# A nanobody against a bacterial HPr protein

The binder covers a surface of an HPr family phosphocarrier protein made of parts of two helices, the edge of a sheet and the loops between them. An exposed leucine lies there among polar and charged side chains.

Target sequence: MNTRLTVNLNDFAKARKFSNETSKFLSEIDVIRGRYVVDGKSALGILTIDLSKPVDVEIHSSDPYEIKRFNDIMGEFV

Starting nanobody sequence: QVQLQESGGGLVQAGGSLRLSCAASGSTLRDYRVGWYRQAPGKEREFVAGIKVDGSTNYADSVKGRFTISRDNDTVYLQMNSLKPEDTAVYYCAAAFAGVRKRRPHELYWGQGTQVTVSS

This is the structural model for those sequences.
């Protein structure tokens, strides 16, 4: 199980759905593109980055239930 | 370290209501994102509702319109209305630090759970 995944958020509907799902996690989630890091729970923040290419998403958690749920839910966007 | 204690569970008839509470032992939840999760026998633990420090909320689709999460500085509540037998589960409170980033705590803190049983 991974704490960092590469996802495709290449349209507005996917980006909105993504931020809705990440908002259901208590742990911090980052969206990462190169050296830029934005709050993965902020729809406005996510839209500031170039989403035409894949981005990384990372959960900051050591809780096994959170990490499993993260992998399961983020699989839709991989 | 944060130690969480749930209360308010019990047996209730379908259509009834319960109010769950979650408090930290000797501390406040002021700087924590707090949520409720539930686990029925033989099923995976699932998200129910969450509340951020600023009071913004999120709900699982299965409970929207029936459950309301709320908070004060010390306690987080889950008001559960129009209960159904499928809401039967152990309900867990969980908390994650959301304050100023001097350190990154990577752990969720979990309560021990409170049983909710909805009979038909």
């Amino acid at each position: 199980m991974n704490t960092r995944l590469t996802v495709n958020l290449n349209d507005f509907a996917k980006a909105r759905k993504f931020s809705n799902e990440t908002s259901k996690f208590l742990s911090e989630i980052d969206v990462i593109r190169g050296r830029y890091v934005v709050d993965g729970k902020s729809a406005l923040g996510i839209l500031t980055i170039d989403l035409s290419k894949p981005v990384d998403v990372e959960i900051h958690s050591s809780d096994p239930y959170e990490i499993k749920r993260f992998n399961d839910i983020m699989g839709e966007f991989v | 370290q944060v130690q969480l204690q749930e209360s308010g569970g019990g047996l209730v008839q379908a259509g009834g209501s319960l109010r769950l509470s979650c408090a930290a032992s000797g501390s406040t939840l002021r700087d924590y994102r707090v949520g409720w999760y539930r686990q029925a026998p033989g099923k995976e633990r699932e998200f129910v509702a969450g509340i951020k420090v600023d009071g913004s909320t999120n709900y699982a689709d299965s409970v929207k319109g029936r459950f309301t999460i709320s908070r004060d500085n010390d306690t987080v509540y889950l008001q559960m209305n129009s209960l159904k037998p499928e809401d039967t589960a152990v309900y867990y409170c969980a908390a994650a630090f959301a304050g100023v980033r001097k350190r990154r705590p990577h752990e969720l803190y979990w309560g021990q759970g409170t049983q909710v049983t909805v009979s038909s």

Numbering is sequential along each chain, not by an antibody scheme. All structures and outcomes here are predictions from a structural model, unverified by experiment.

At the start, binder R33, Y37, A96 and L108 surround target L26. The nanobody's framework meets the helices, while its CDR3 loop reaches target E28, D30 and H60 to D63. Every substitution is in the binder, and each variant is made from and compared with the running best, initially the starting design.

## The pocket around target L26

We begin with Y59->H, R104->G, E107->N and L108->D. Binder L108 rests against target L26, D63 and E66, R104 hydrogen-bonds to target H60, and Y59 and E107 graze target K24 and S62. If we introduce these substitutions, we see much looser predicted binding. The model cannot place the variant reliably. An aspartate between a leucine and two acids is a plausible cause, though it is not tested alone.

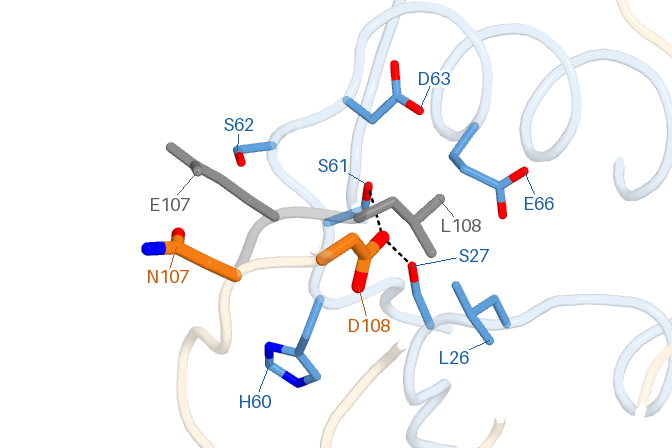
L108->D and E107->N near target L26, S62, D63 and E66, with old side chains gray, new ones orange and target residues blue. Dashes in these pictures mark polar contacts in a single prediction; only those that persist from model to model count as bonds in the text.

Y59->F and A94->M alter residues that only brush target K24 and L26, respectively. Checked in silico, the pair looks like a binder downgrade. No dependable pose emerges. Methionine may crowd the pocket, or the tyrosine hydroxyl may matter.

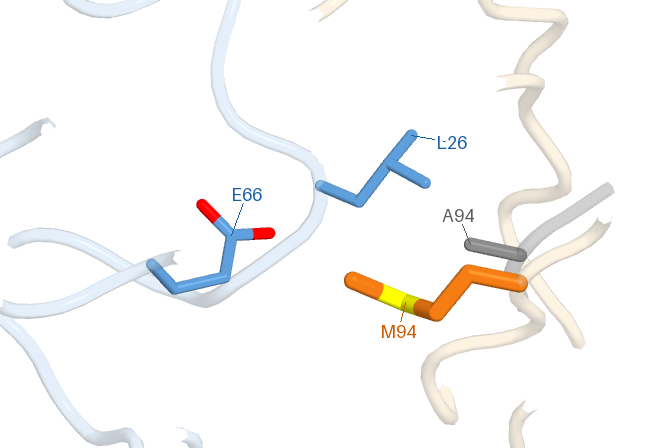
A94->M near target L26 and E66.

Now G35->Q and L108->I are evaluated, at a glycine just reaching target L26 and the leucine lying against it. The result is predicted to bind about as tightly as the running best. I108 keeps the leucine's partners. Binder Q35 meets target L26 and P105 meets target H60, while Y37 and N58 lose their packing, so gains and losses may cancel.

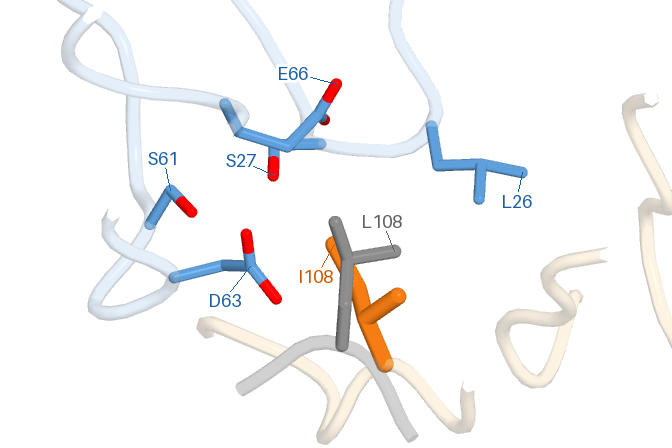
L108->I beside target L26, D63 and E66.

R101->E replaces an arginine salt-bridged to target E28 and D30, and L108->M varies the same leucine. For this pair, the model expects binding to hold. E101 disengages, but binder R33 picks up target E28, perhaps compensating. M108 still touches target L26 and E66, suggesting that several hydrophobic shapes fit here.

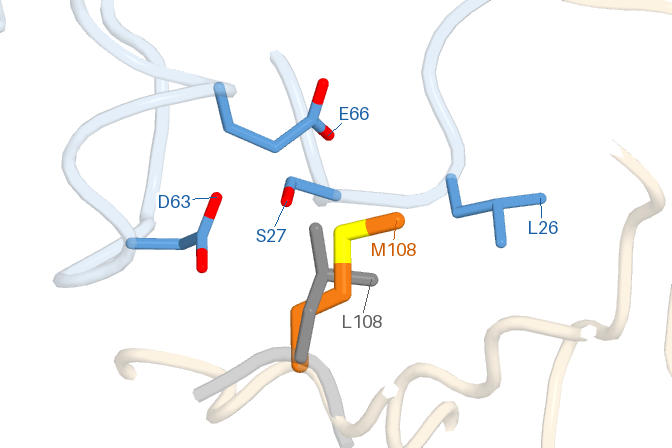
L108->M beside target L26, D63 and E66.

## The H60 to S62 loop and the acidic edge

V34->F changes a residue marginal to target L26. H106->Q replaces a histidine that leans on target H60 and S61 and pairs backbones with S62. The predicted annotation is affinity-enhancing, and this variant becomes the running best. Q106 makes backbone hydrogen bonds to both target H60 and S62, while binder R103 reaches target V37 and P105 meets S62. F34 stays marginal, so a better seated CDR3 is the likelier explanation.

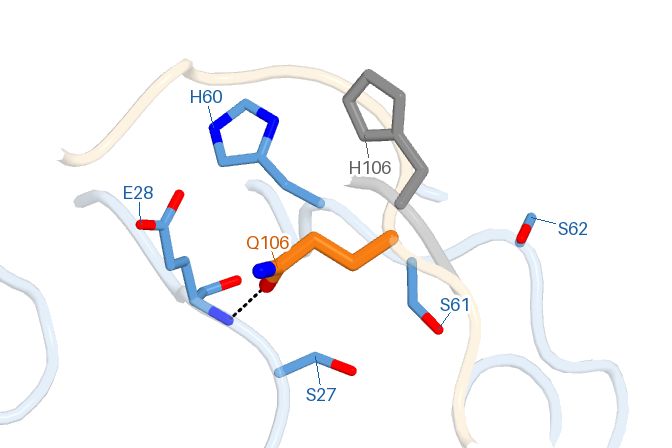
H106->Q beside target H60, S61 and S62.

K102->R and R104->L change residues that now only skim target E28 and H60, respectively. The binder bearing them is expected to engage the target about as tightly as the running best does. R102 adds a backbone hydrogen bond to target E28 and L104 remains peripheral, suggesting that position 104 need not be charged.

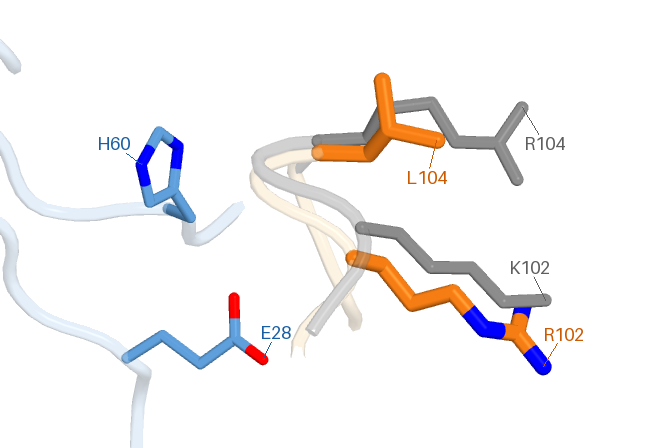
K102->R and R104->L near target E28 and H60.

The next variant combines R33->N, N58->L, Y59->F and P105->D. Binder R33 lies against target L26 and hydrogen-bonds to its backbone, N58 and P105 sit against target S23 and S62, and Y59 grazes K24. With these in place, we see far looser predicted binding. The pose becomes uncertain. Asparagine may be too short to do the job of R33, but the other substitutions could share the blame.

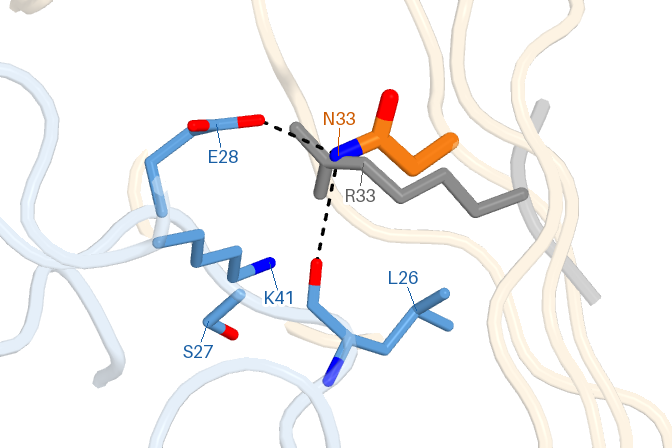
R33->N near target L26, E28 and K41.

A94->S, R101->Y, R103->D and P105->E come together. In the running best, both arginines form salt bridges with target D30, P105 touches target S62, and A94 is at the fringe of L26. In silico, this looks like a major downgrade. Y101, D103 and E105 all lose lasting contact, and binder Q106 loses part of its hydrogen bonding. The acidic target edge probably repels a loop made so much more negative.

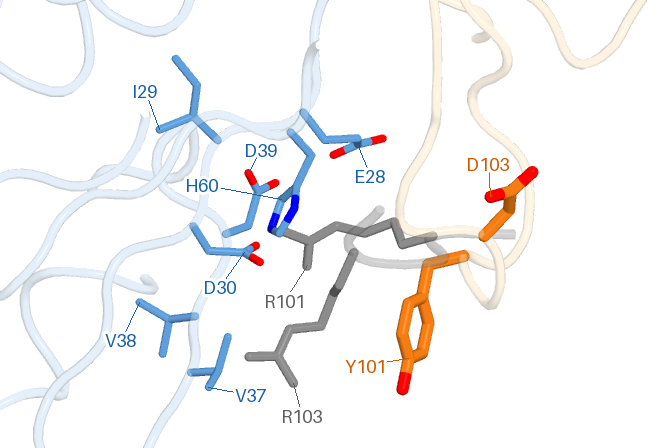
R101->Y and R103->D near target E28, D30, V37 and H60.

R103->H and Q106->D replace the arginine spanning target D30, V37 and H60 and the glutamine bonded to the target loop. The resulting binder is predicted to be looser than the running best. H103 disengages and D106 loses the backbone bonds, although binder R33 and R101 gain salt bridges to target E28. Backbone pairing seems to depend on side chains too, presumably through the shape they give CDR3.

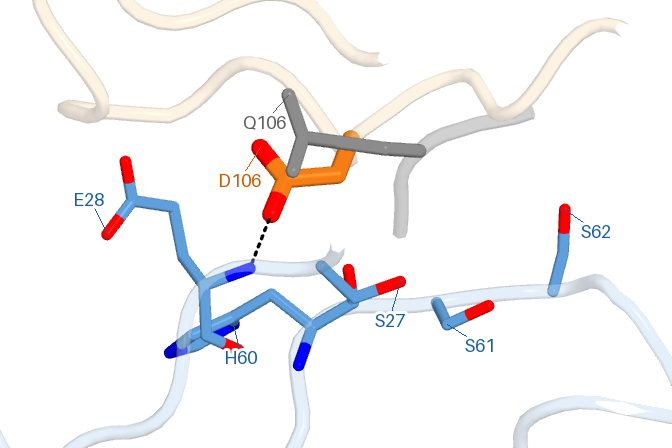
Q106->D near target H60, S61 and S62.

## CDR1, CDR2 and the flanks of the site

F34->H alters a residue with little contact to target L26, and N58->D one resting on target S23. The model expects binding to fall sharply. H34 remains marginal, and D58 only brushes target S23 and K24. These small contact changes do not explain so large a drop.

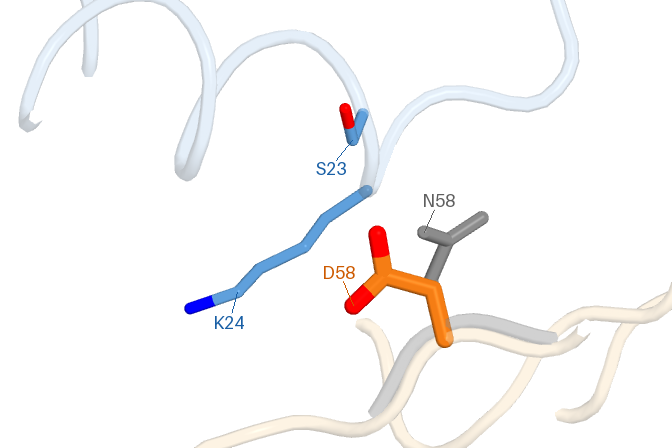
N58->D near target S23 and K24.

R33->H, F34->L, R101->K and Q106->Y touch several regions: R33 holds target L26, F34 grazes it, R101 meets target E28 and D30, and Q106 pairs with H60 and S62. The predicted annotation is strongly affinity-reducing. H33 reaches target E28 but loses the bond to the L26 backbone. Y106 lies against the target loop without backbone pairing, and binder K101 and R103 both let go. CDR3 appears to be unseated.

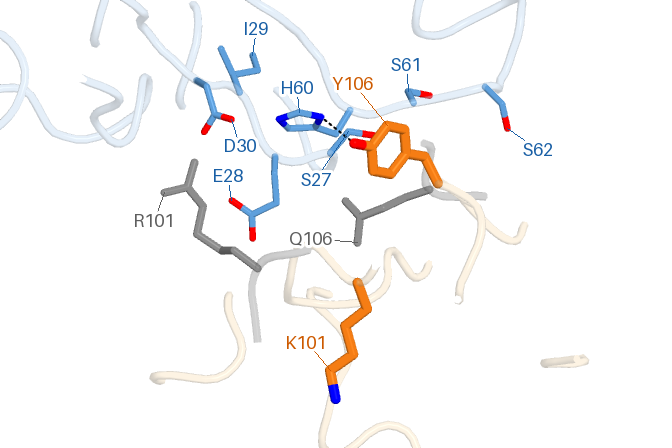
Q106->Y and R101->K near target E28, D30, H60 and S62.

Consider F34->V, Y59->R, R104->G and P105->K. The first three residues lightly touch target L26, K24 and H60, respectively, while P105 sits against target S62. This binder is expected to engage less tightly than the running best. K105 reaches target S61 and S62, but binder R103 loses D30, V37 and H60. Losing a proline and gaining a glycine may leave the loop too flexible to position R103.

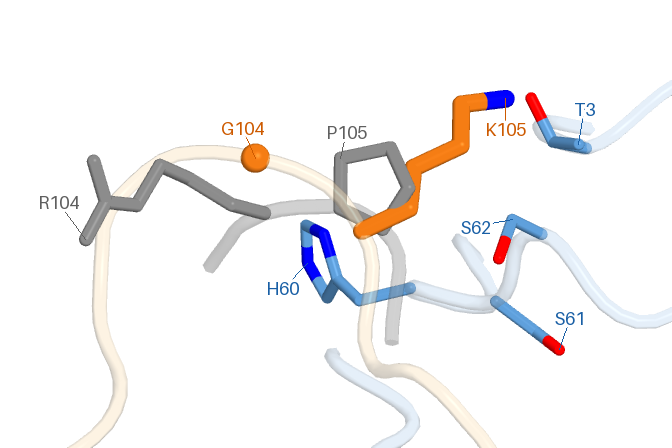
P105->K and R104->G near target H60, S61 and S62.

Y59->N, A96->F, Q106->L and L108->D replace a light contact with target K24, two residues against target L26, and the partner of target H60 and S62. If we introduce them, predicted binding becomes far looser. The model finds no trustworthy arrangement. Aspartate at 108 is again a suspect, and phenylalanine may overfill the pocket.

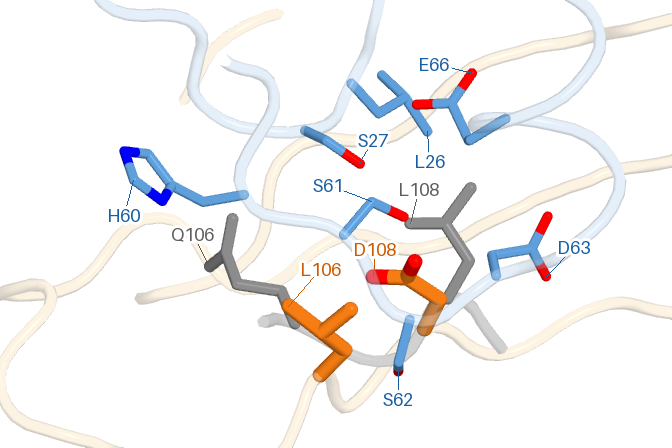
L108->D and Q106->L near target L26, H60, S62, D63 and E66, with the variant laid onto the earlier design's pose.

F34->V and A96->L alter residues that respectively graze and rest on target L26. With them come N58->A, at target S23, and K102->R, at the fringe of target E28. Checked in silico, the set looks like an upgrade, and it becomes the running best. L96 lies against target L26, binder R102 and R33 form salt bridges with target E28, and A58 and Y37 lose some packing. A fuller pocket and better charge pairing may both help, though no substitution is isolated.

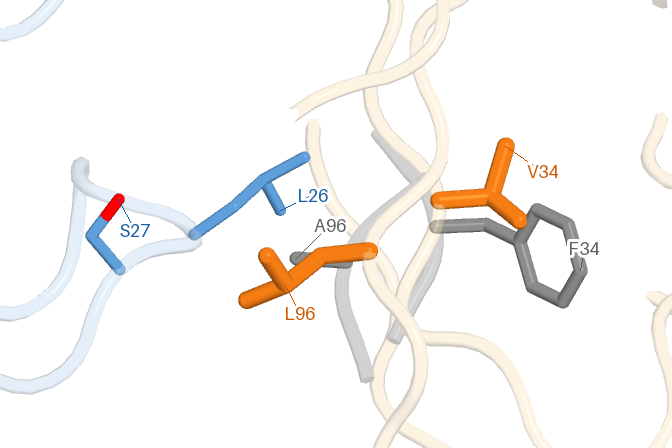
A96->L and F34->V near target L26 and S27.

## The rim of the interface and the shape of CDR3

K52->D and E107->P change residues that just reach target K41 and S62, respectively. The resulting binder is predicted to be tighter than the running best, and takes its place. D52 makes no lasting contact, P107 stays peripheral, and binder A58 settles against target S23. The contacts explain little, but removing a lysine near target K41 may ease repulsion, and proline may stiffen CDR3.

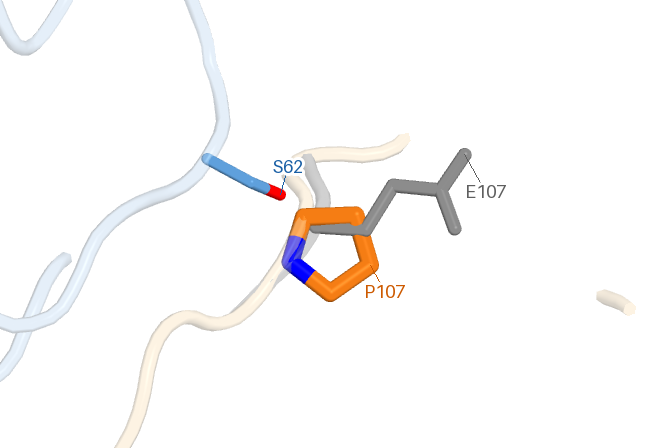
E107->P near target S62.

L96->A shortens the side chain now covering target L26 and S27, and P105->G removes the ring against target S62. For these, the model expects a steep fall in binding. A96 keeps L26 but loses S27. G105 gains a backbone hydrogen bond to target S62, while binder R103 slips off target H60. An emptier pocket and a floppier loop probably outweigh the new bond.

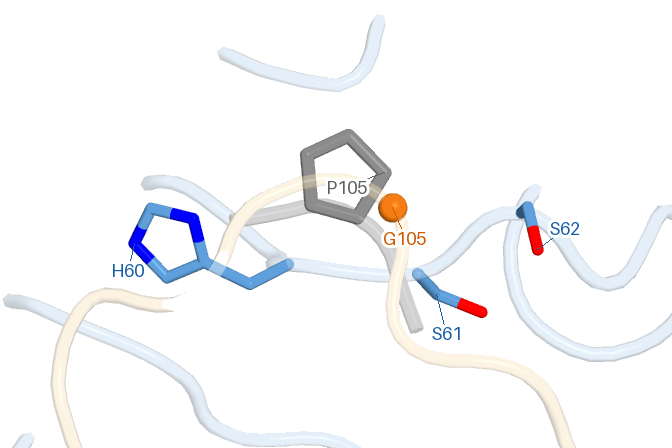
P105->G beside target H60, S61 and S62.

A58->N, R102->K, Q106->H and P107->E restore starting residues. Beforehand, A58 rests on target S23, Q106 pairs with target H60 and S62, and R102 and P107 skim E28 and S62. The annotation is strongly affinity-reducing, as computed. K102 and E107 make closer contacts, but H106 lacks the backbone pairing with target H60, and binder R33, L96 and R101 lose packing on target L26, S27 and E28. The peripheral gains seem a poor trade for those central losses.

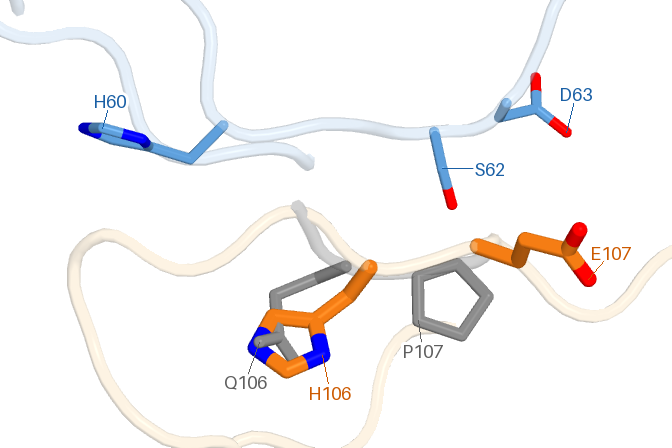
Q106->H and P107->E near target H60, S62 and D63.

In G35->E, A58->R, A95->V and P107->A, the old G35 and A95 border target L26, A58 touches target S23, and P107 grazes S62. The binder bearing these is expected to engage far less tightly than the running best. Its placement is unreliable. Glutamate would put a charge beside target L26, and arginine could be repelled by target K24, but either cause is conjecture.

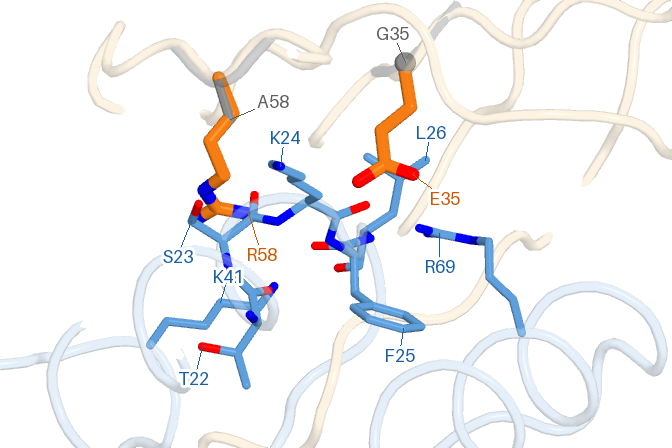
A58->R and G35->E near target S23, K24 and L26, with the variant laid onto the earlier design's pose.

Y59->P, A95->G, V100->L and L108->K replace light contacts with target K24 and L26, a valine with no lasting partner, and the leucine against target L26, D63 and E66. With these, we see much looser predicted binding. No convincing pose remains. Lysine might suit the nearby acids yet cover target L26 poorly, and proline and glycine may disturb the nanobody's own structure.

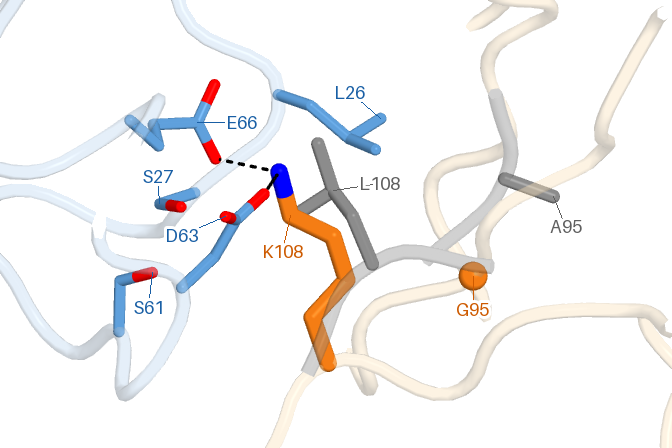
L108->K and A95->G near target L26, D63 and E66.

## What this target wants from a binder

The overall best carries K52->D, N58->A, A96->L, K102->R, H106->Q and E107->P, with position 34 back at valine. It has a confidently modelled interface and is predicted to bind far better than the start.

Final nanobody sequence: QVQLQESGGGLVQAGGSLRLSCAASGSTLRDYRVGWYRQAPGKEREFVAGIDVDGSTAYADSVKGRFTISRDNDTVYLQMNSLKPEDTAVYYCAALFAGVRRRRPQPLYWGQGTQVTVSS

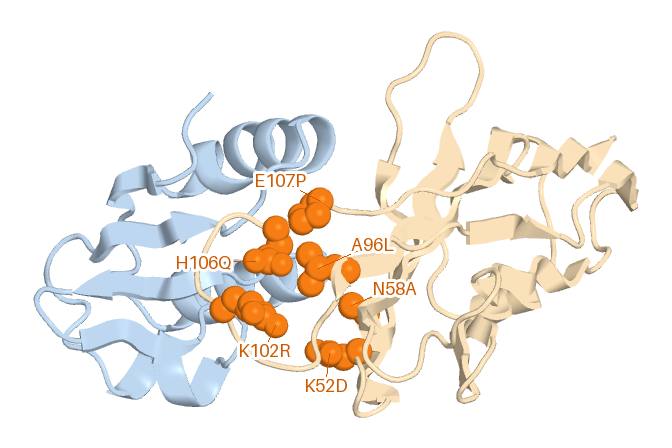
The whole final complex, with the target pale blue, the binder pale orange and side chains that differ from the start as orange spheres.

The predictions favor enclosing target L26 with binder R33, Y37 and aliphatic side chains at 96 and 108. Leucine suits 96, while leucine, isoleucine and methionine all appear acceptable at 108. Along the target's H60 to S62 loop, they favor Q106 for backbone pairing, flanked by prolines at 105 and 107.

Arginines at binder 101 and 103 complement target E28 and D30, although one variant gives up R101 without predicted cost. The unvaried framework completes the site: binder F47 and D61 meet target K24, E44 pairs with target K68, R45 lies on target Y65, and W110 contacts target D63 and Y65.

The predictions argue against charge at 108, acids at 103, 105 or 106, glycine at 105, and replacing R33. Every variant that alters Y59 also fares worse, for reasons its slight contact does not reveal. Because substitutions always come in groups, these preferences are inferences about combinations.